Mutational analysis of a nanobody against a BON domain-containing protein

The target was a BON domain-containing protein from Planctomycetia, possibly a single domain of it.

Target sequence: MNHDSNQFDTTHSLDESSNSSNCCLATIARQRLHSSGYALLKLVQCEQKNGVIVIRGTVSSYFLKQIAQEQLRSIQGMTHIVNELVVQKEL

Starting nanobody, numbered sequentially: QVQLQESGGGLVQAGGSLRLSCAVSGIIISNYDMYWYRQAPGKQRELVAIIVRDGDTDYADSAKGRFTISRDNTKNTVYLQMDNLKPEDTAVYYCNAMVGYGRYWGQGTQVTVSS

Computed backbone of the complex, before any changes:
């Protein structure tokens, strides 16, 4: 459970946290990866912290790893991307 | 500071070949992923080829089988060998390095392929 618990004082689930702008960055990133036309990018996990978007998952080529990063360029409010995608060419 | 300088572009007939060079200073290229991009007039920049620091390579579909990225670590230089050139390969070609979270670009070299 991610911080599914926060927003909140004890419960909170949703940490969500909720600063809205943080939620918006990860949501926008995931939507761009889903719209990219590459099936493996639909499986990529997007997280955000303080204007940084972190992407994780496995892709089949270094080209696709870079394409994921290009899909996320110029998102308003983002400072940079941490690209933690792993390349497995036998995928 | 990191500097990249491309050369080797020019005018060539379709079916011909060119070899682009990217001389790099300020970093040791074998420690970084290196990239070739291109931008045709009126179009967005697109990724063409990658060589990662351990030497593996990947290509855009439009370049596979015709283009080869390589490097010479003793000259700190990245190359793009382009064979069987087509008019649609006409673009400014840029060398690029990702250093930390920053991207560093060369000035570009024009490649023009006449039909």
């Amino acid at each position: 459970m991610n911080h599914d618990s926060n927003q909140f004082d004890t419960t909170h689930s949703l940490d969500e946290s909720s600063n809205s702008s943080n939620c918006c960055l990860a949501t926008i990133a995931r939507q761009r990866l889903h719209s990219s036309g590459y099936a493996l990018l639909k499986l990529v996990q997007c997280e955000q912290k303080n204007g940084v978007i972190v992407i994780r998952g496995t892709v089949s080529s270094y080209f696709l790893k870079q394409i994921a990063q290009e899909q996320l360029r110029s998102i308003q409010g983002m400072t940079h991307i941490v690209n933690e995608l792993v390349v497995q060419k036998e995928l | 500071q990191v500097q990249l300088q491309e050369s080797g572009g020019g005018l060539v007939q379709a079916g011909g070949s060119l070899r682009l060079s990217c001389a790099v200073s300020g970093i040791i290229i074998s420690n970084y992923d290196m990239y070739w991009y291109r931008q045709a007039p009126g179009k967005q920049r697109e990724l063409v080829a990658i060589i990662v620091r351990d030497g593996d390579t990947d290509y855009a579909d439009s370049a596979k089988g015709r283009f080869t990225i390589s490097r010479d670590n003793t000259k700190n230089t990245v190359y793009l060998q382009m064979d069987n050139l087509k008019p649609e390969d006409t673009a400014v070609y840029y060398c690029n390095a990702m250093v930390g979270y920053g991207r560093y670009w060369g000035q570009g070299t024009q490649v023009t392929v006449s039909s």

All structures and binding effects described here were predicted rather than measured.

The first step, I50Y/T57D/M98Q, changed the binder's Ile50, which rested against target Tyr62; Thr57, whose backbone hydrogen-bonded to target Lys89; and Met98, which grazed target Gln66 and Gln69. It likely made the binder far looser than the incumbent, the starting design. No reliable complex emerged, leaving the cause unresolved.

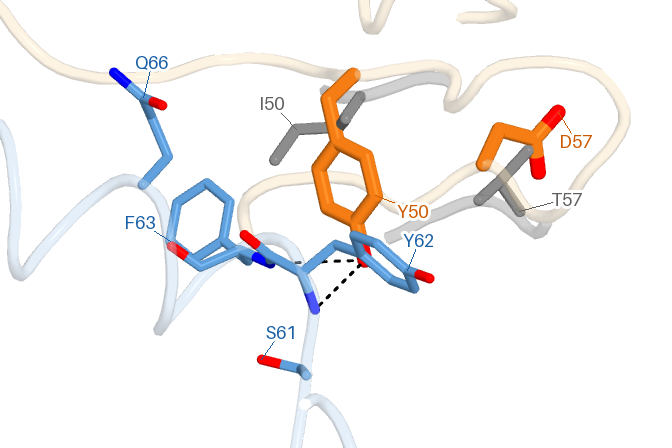
I50Y and T57D near target Ser61, Tyr62, Phe63 and Gln66, with old side chains gray, new ones orange and target residues blue. Throughout, dashed lines are the polar contacts of just the one model drawn; the discussion ignores those that don't recur across predictions.

V52L/Y101L replaced Val52 in CDR2, which contacted target Tyr62, and Tyr101 in CDR3, which contacted target His80. In silico, affinity declined sharply relative to the incumbent. The binder could not be placed with confidence, so contacts offered no explanation.

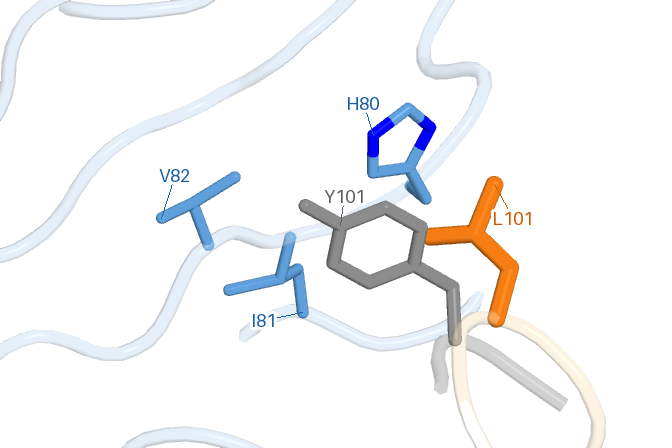
Y101L, overlaid on the earlier pose, beside target His80, Ile81 and Val82.

D58E/Y59F was evaluated next. Asp58 lay against target Ser61, Tyr62 and Phe63, hydrogen-bonding to the Tyr62 backbone and forming a salt bridge with Lys89; the binder's Tyr59 only brushed Phe63. The variant was predicted to bind more strongly and became the incumbent. Glu58 kept the salt bridge and bonded to the backbones of both Tyr62 and Phe63, while Phe59 remained peripheral. The longer acid's reach may have outweighed the contacts lost by the binder's Asp56 and Thr57, although the mutations were not separated.

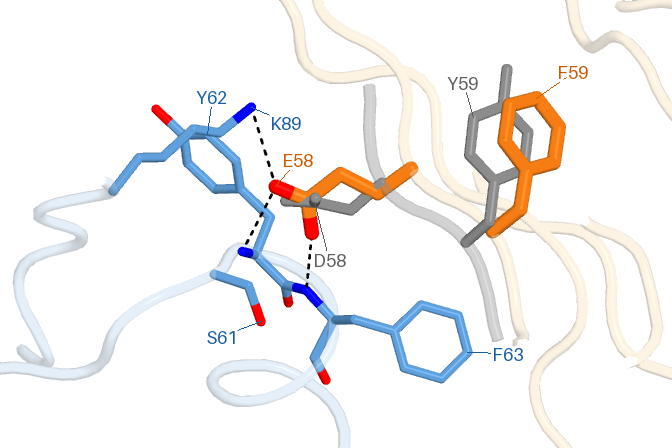
D58E and Y59F with target Ser61, Tyr62, Phe63 and Lys89.

Y35N/N96Q/M98N altered Tyr35 in CDR1, hydrogen-bonded to target Gln66, along with Asn96, which skimmed Gln66, and the marginal Met98. For target binding, the combination was predicted to be beneficial, and it was carried forward. Asn35 lost the hydrogen bond, but Gln96 bonded to Gln66, and Asn98 to Gln66 and Gln69. Amides both donate and accept hydrogen bonds, which plausibly suited these target glutamines. Target Glu70 also exchanged a hydrogen bond with the binder's Tyr37 for a salt bridge with its Arg45.

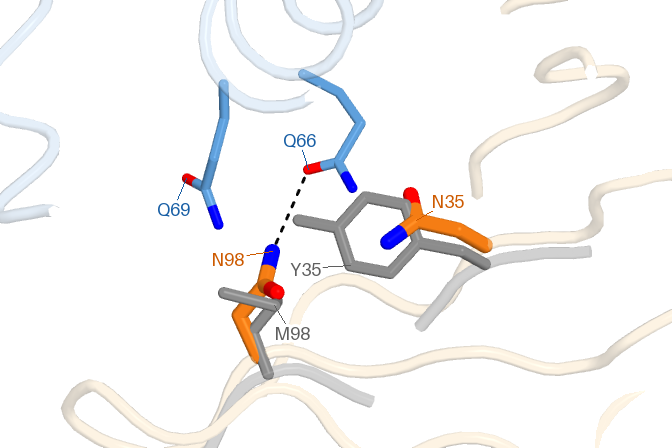
M98N and Y35N with target Gln66 and Gln69.

I50L/R103Q changed Ile50, now against target Tyr62, Phe63 and Gln66, and Arg103, at the fringe of target Gln69, Arg73 and Ile81. It likely made the binder tighter, and the variant became the incumbent. Leu50 contacted only the aromatic pair, Gln103 stayed marginal, and the binder's Arg45 settled against Glu70. Leucine may have fitted the rings better, or removing a positive charge near Arg73 may have helped.

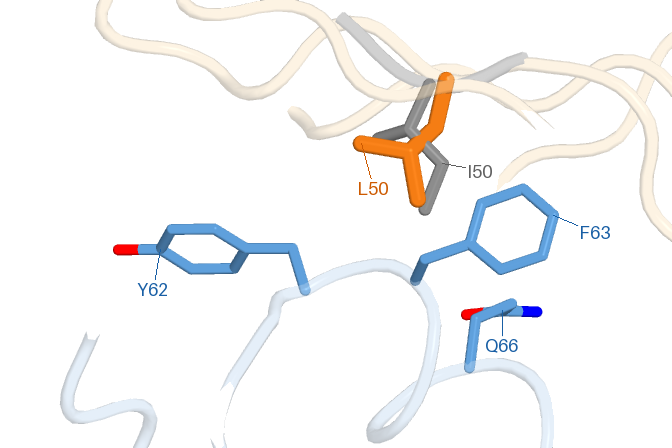
I50L with target Tyr62, Phe63 and Gln66.

E58D/Q96N shortened Glu58, which engaged target Ser61 through Phe63 and Lys89, and Gln96, which bonded to target Gln66. Computed affinity fell below the incumbent's. Asp58 kept the backbone bonds but lost the salt bridge and its packing on Ser61 and Tyr62, and Asn96 scarcely reached Gln66. Length appeared to matter at one or both positions.

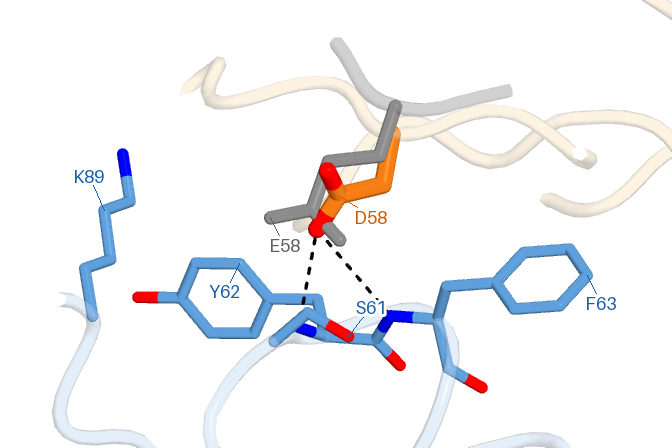
E58D with target Ser61, Tyr62, Phe63 and Lys89.

The next step evaluated D33Y/L50V/F59Y. Leu50 sat against target Tyr62 and Phe63, which Asp33 and Phe59, respectively, only grazed. This binder was predicted to bind much more weakly than the incumbent. Tyr33 gained contact with target Tyr62 and Lys65, and Tyr59 stayed peripheral, but Val50 lost Tyr62. Valine was possibly too short to span both rings.

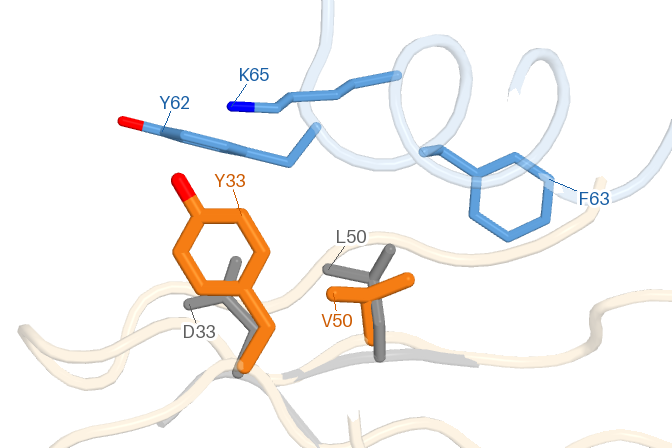
L50V and D33Y, with the old binder overlaid on the new pose, beside target Tyr62, Phe63 and Lys65.

D33F/E58Y/F59V replaced the lightly engaged Asp33 and Phe59 together with Glu58, the partner of target Lys89 and the Tyr62–Phe63 backbone. Its modelled effect on binding was strongly detrimental. No dependable pose was found; losing the carboxylate was a plausible but unisolated cause.

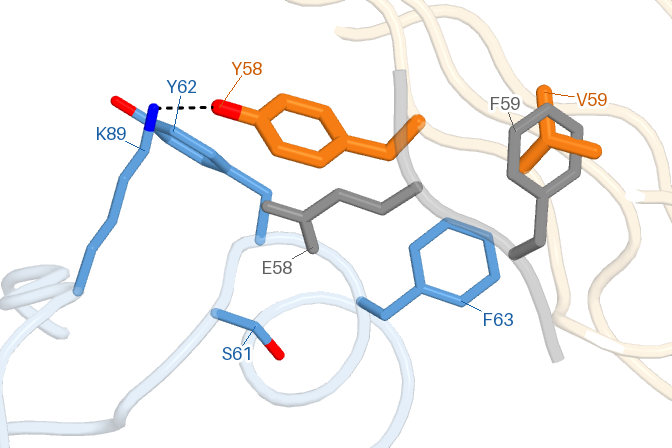
E58Y and F59V with target Ser61, Tyr62, Phe63 and Lys89.

D56E/N98S changed Asp56, salt-bridged to target Lys89, and Asn98, bonded to target Gln66 and Gln69. It likely made the binder looser than the incumbent. Glu56 kept the bridge and added contact with target Tyr62, whereas Ser98 bonded only to Gln69. A small hydroxyl probably could not link both glutamines as the amide had.

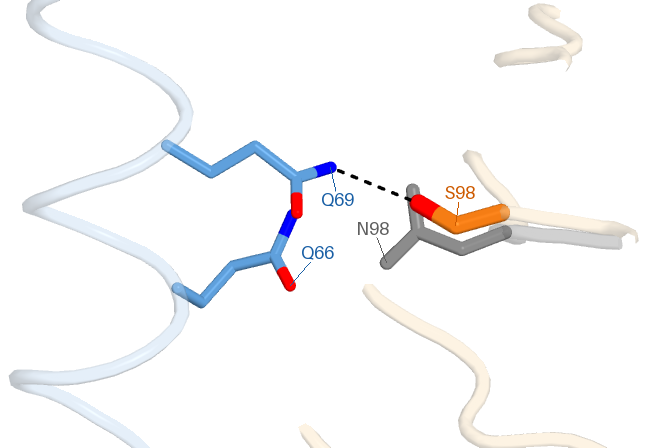
N98S with target Gln66 and Gln69.

N35Y/E58D reverted Asn35, which rested on target Gln66, and Glu58, which engaged target Ser61 through Phe63 and Lys89. In silico, affinity dropped far below the incumbent's. Tyr35 regained its bond to Gln66, but Asp58 retained only packing on Phe63. The loss of the salt bridge and backbone bonds again suggested that glutamate fitted better.

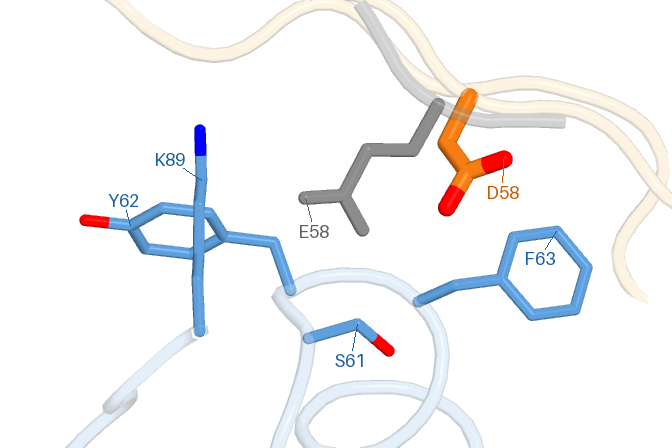
E58D with target Ser61, Tyr62, Phe63 and Lys89.

L50A/Y101T was then evaluated, shrinking Leu50, against target Tyr62 and Phe63, and Tyr101, now against target His80 and Val82. Predicted binding was weaker than the incumbent's. Ala50 still touched both rings, Thr101 lost Val82, and the binder's Glu58 lost target Ser61. Its Asp33 and Asn35 picked up contacts with Tyr62, perhaps partly offsetting the reduced nonpolar surface.

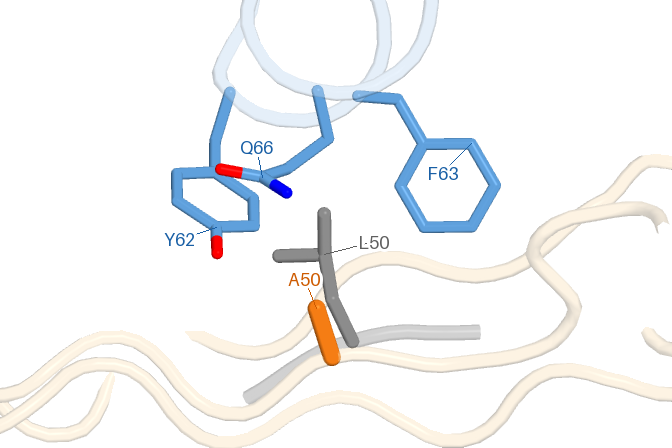
L50A with target Tyr62, Phe63 and Gln66.

D33E/V52I/Q103R altered Asp33 and Val52, respectively grazing and resting on target Tyr62, and Gln103, at the edge of target Gln69 and Ile81. For binding, the set was predicted to be highly detrimental. Ile52 kept Tyr62, Glu33 met target Gln66, and Arg103 formed a salt bridge with target Glu70. However, the binder's Tyr37 and Gln96 lost their bonds to Gln66, and Asn98 its bond to Gln69. The new contacts apparently came at this network's expense.

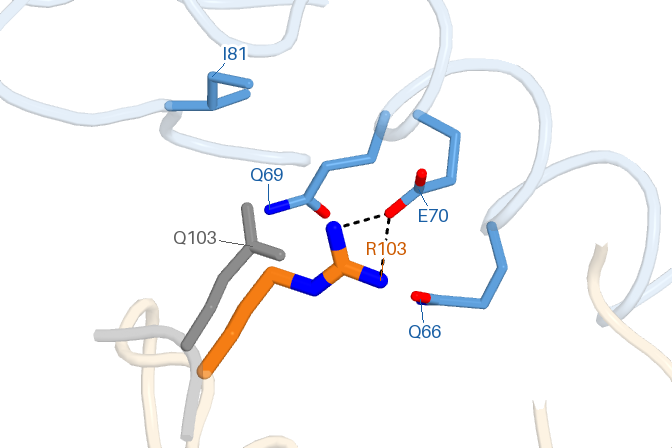
Q103R with target Gln66, Gln69, Glu70 and Ile81.

L50Y/E58T/F59Y changed Leu50 and Glu58, both against target Tyr62 and Phe63, and the peripheral Phe59. It likely made the binder much looser than the incumbent. The pose was too uncertain to interpret, although added bulk at 50 or the missing acid at 58 could have contributed.

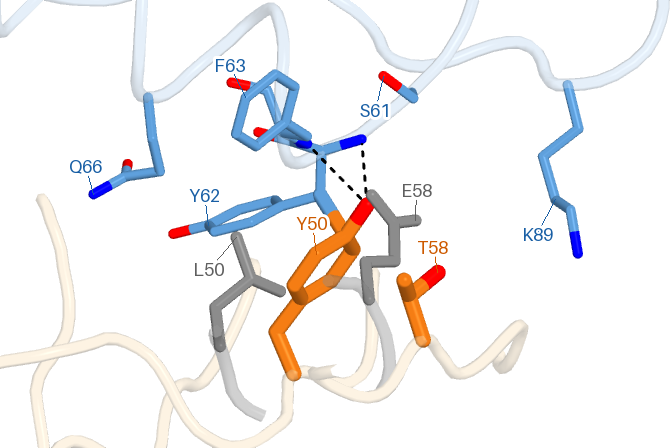
E58T and L50Y with target Ser61, Tyr62, Phe63, Gln66 and Lys89.

L50Y/Y101W enlarged Leu50, on target Tyr62 and Phe63, and Tyr101, on target His80 and Val82. Computed affinity declined steeply from the incumbent's. As with every Tyr50 variant, no credible complex formed, suggesting too little room for a ring there and leaving tryptophan's effect unknown.

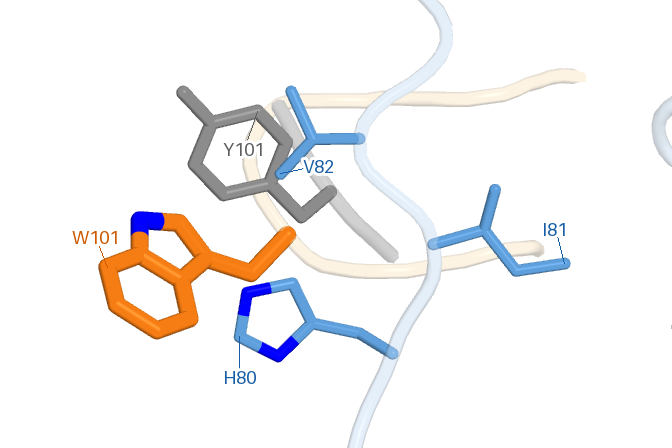
Y101W, overlaid on the earlier pose, beside target His80, Ile81 and Val82.

L50V/E58Q was evaluated at the positions contacting target Tyr62 and Phe63, where Glu58 also paired with target Lys89. This binder was expected to bind far more weakly than the incumbent. Val50 again lost Tyr62, while Gln58 kept the backbone bonds but lost Ser61 and the salt bridge. Charge, as well as length, may therefore have mattered at 58.

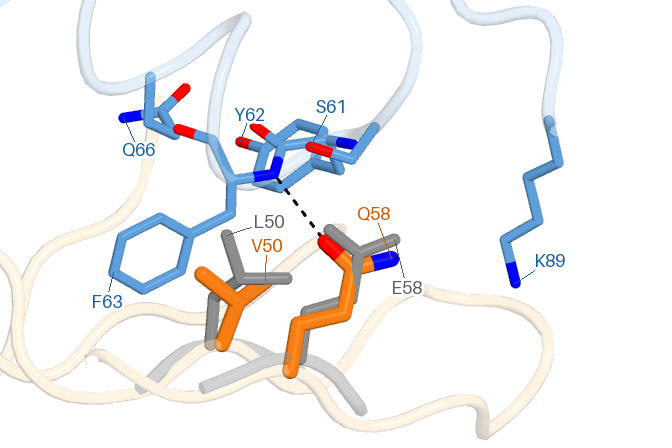
E58Q and L50V with target Ser61, Tyr62, Phe63, Gln66 and Lys89.

D56R/F59E/Y101N replaced Asp56, paired with target Lys89; Phe59, which skimmed target Phe63; and Tyr101, on target His80 and Val82. The predicted effect on binding was severely detrimental. Arg56 bonded to target Tyr62 but gave up the salt bridge, Glu59 stayed marginal, and Asn101 lost Val82. Charge reversal near Lys89 and the missing ring were both plausible causes.

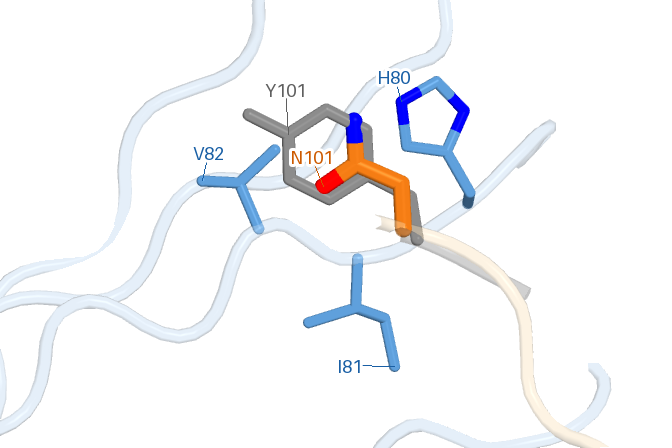
Y101N with target His80, Ile81 and Val82.

L50I/F59V/Y101R changed Leu50, on target Tyr62 and Phe63; the peripheral Phe59; and Tyr101, on target His80 and Val82. It likely made the binder far looser than the incumbent. Ile50 regained target Gln66 and Val59 remained marginal, but Arg101 lost Val82 and the binder's Arg45 no longer packed against target Glu70. Arginine probably substituted poorly for an aromatic ring.

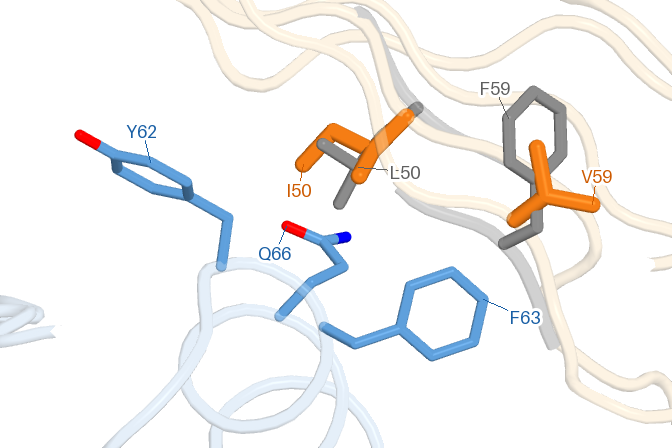
L50I and F59V with target Tyr62, Phe63 and Gln66.

The best design came from the fifth step and carried Y35N/I50L/D58E/Y59F/N96Q/M98N/R103Q. It was predicted to bind far better than the starting nanobody, with a confidently modelled interface.

Final sequence: QVQLQESGGGLVQAGGSLRLSCAVSGIIISNYDMNWYRQAPGKQRELVALIVRDGDTEFADSAKGRFTISRDNTKNTVYLQMDNLKPEDTAVYYCQANVGYGQYWGQGTQVTVSS

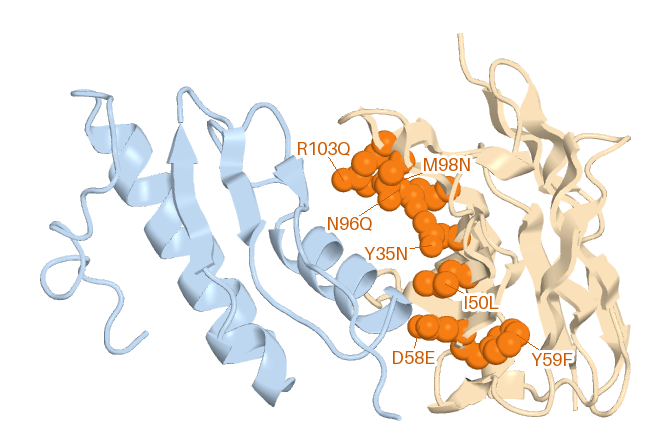
The final complex, with the target pale blue, the binder pale orange and side chains differing from the start as orange spheres.

Because mutations always came in groups, individual preferences remained inferences. Against the target's helical Tyr62 and Phe63, the predictions favored nonpolar binder side chains: leucine at 50, supported by Leu47, Val52 and Ala60. They favored glutamate at 58, reaching both that helix's backbone and target Lys89, with Asp56 as a second acid. Target Gln66 and Gln69 were best served by the hydrogen bonding of Tyr37, Gln96 and Asn98, with Asn35 alongside. The binder's framework Arg45 and Gln44 engaged target Glu70 and Arg73, respectively, and its Tyr101 covered target His80 and Val82. The predictions disfavored designs with tyrosine or a smaller residue at 50, a shorter or uncharged residue at 58, a positive charge at 56, any tested replacement at 33 or 101, or new contacts that disrupted the glutamine network.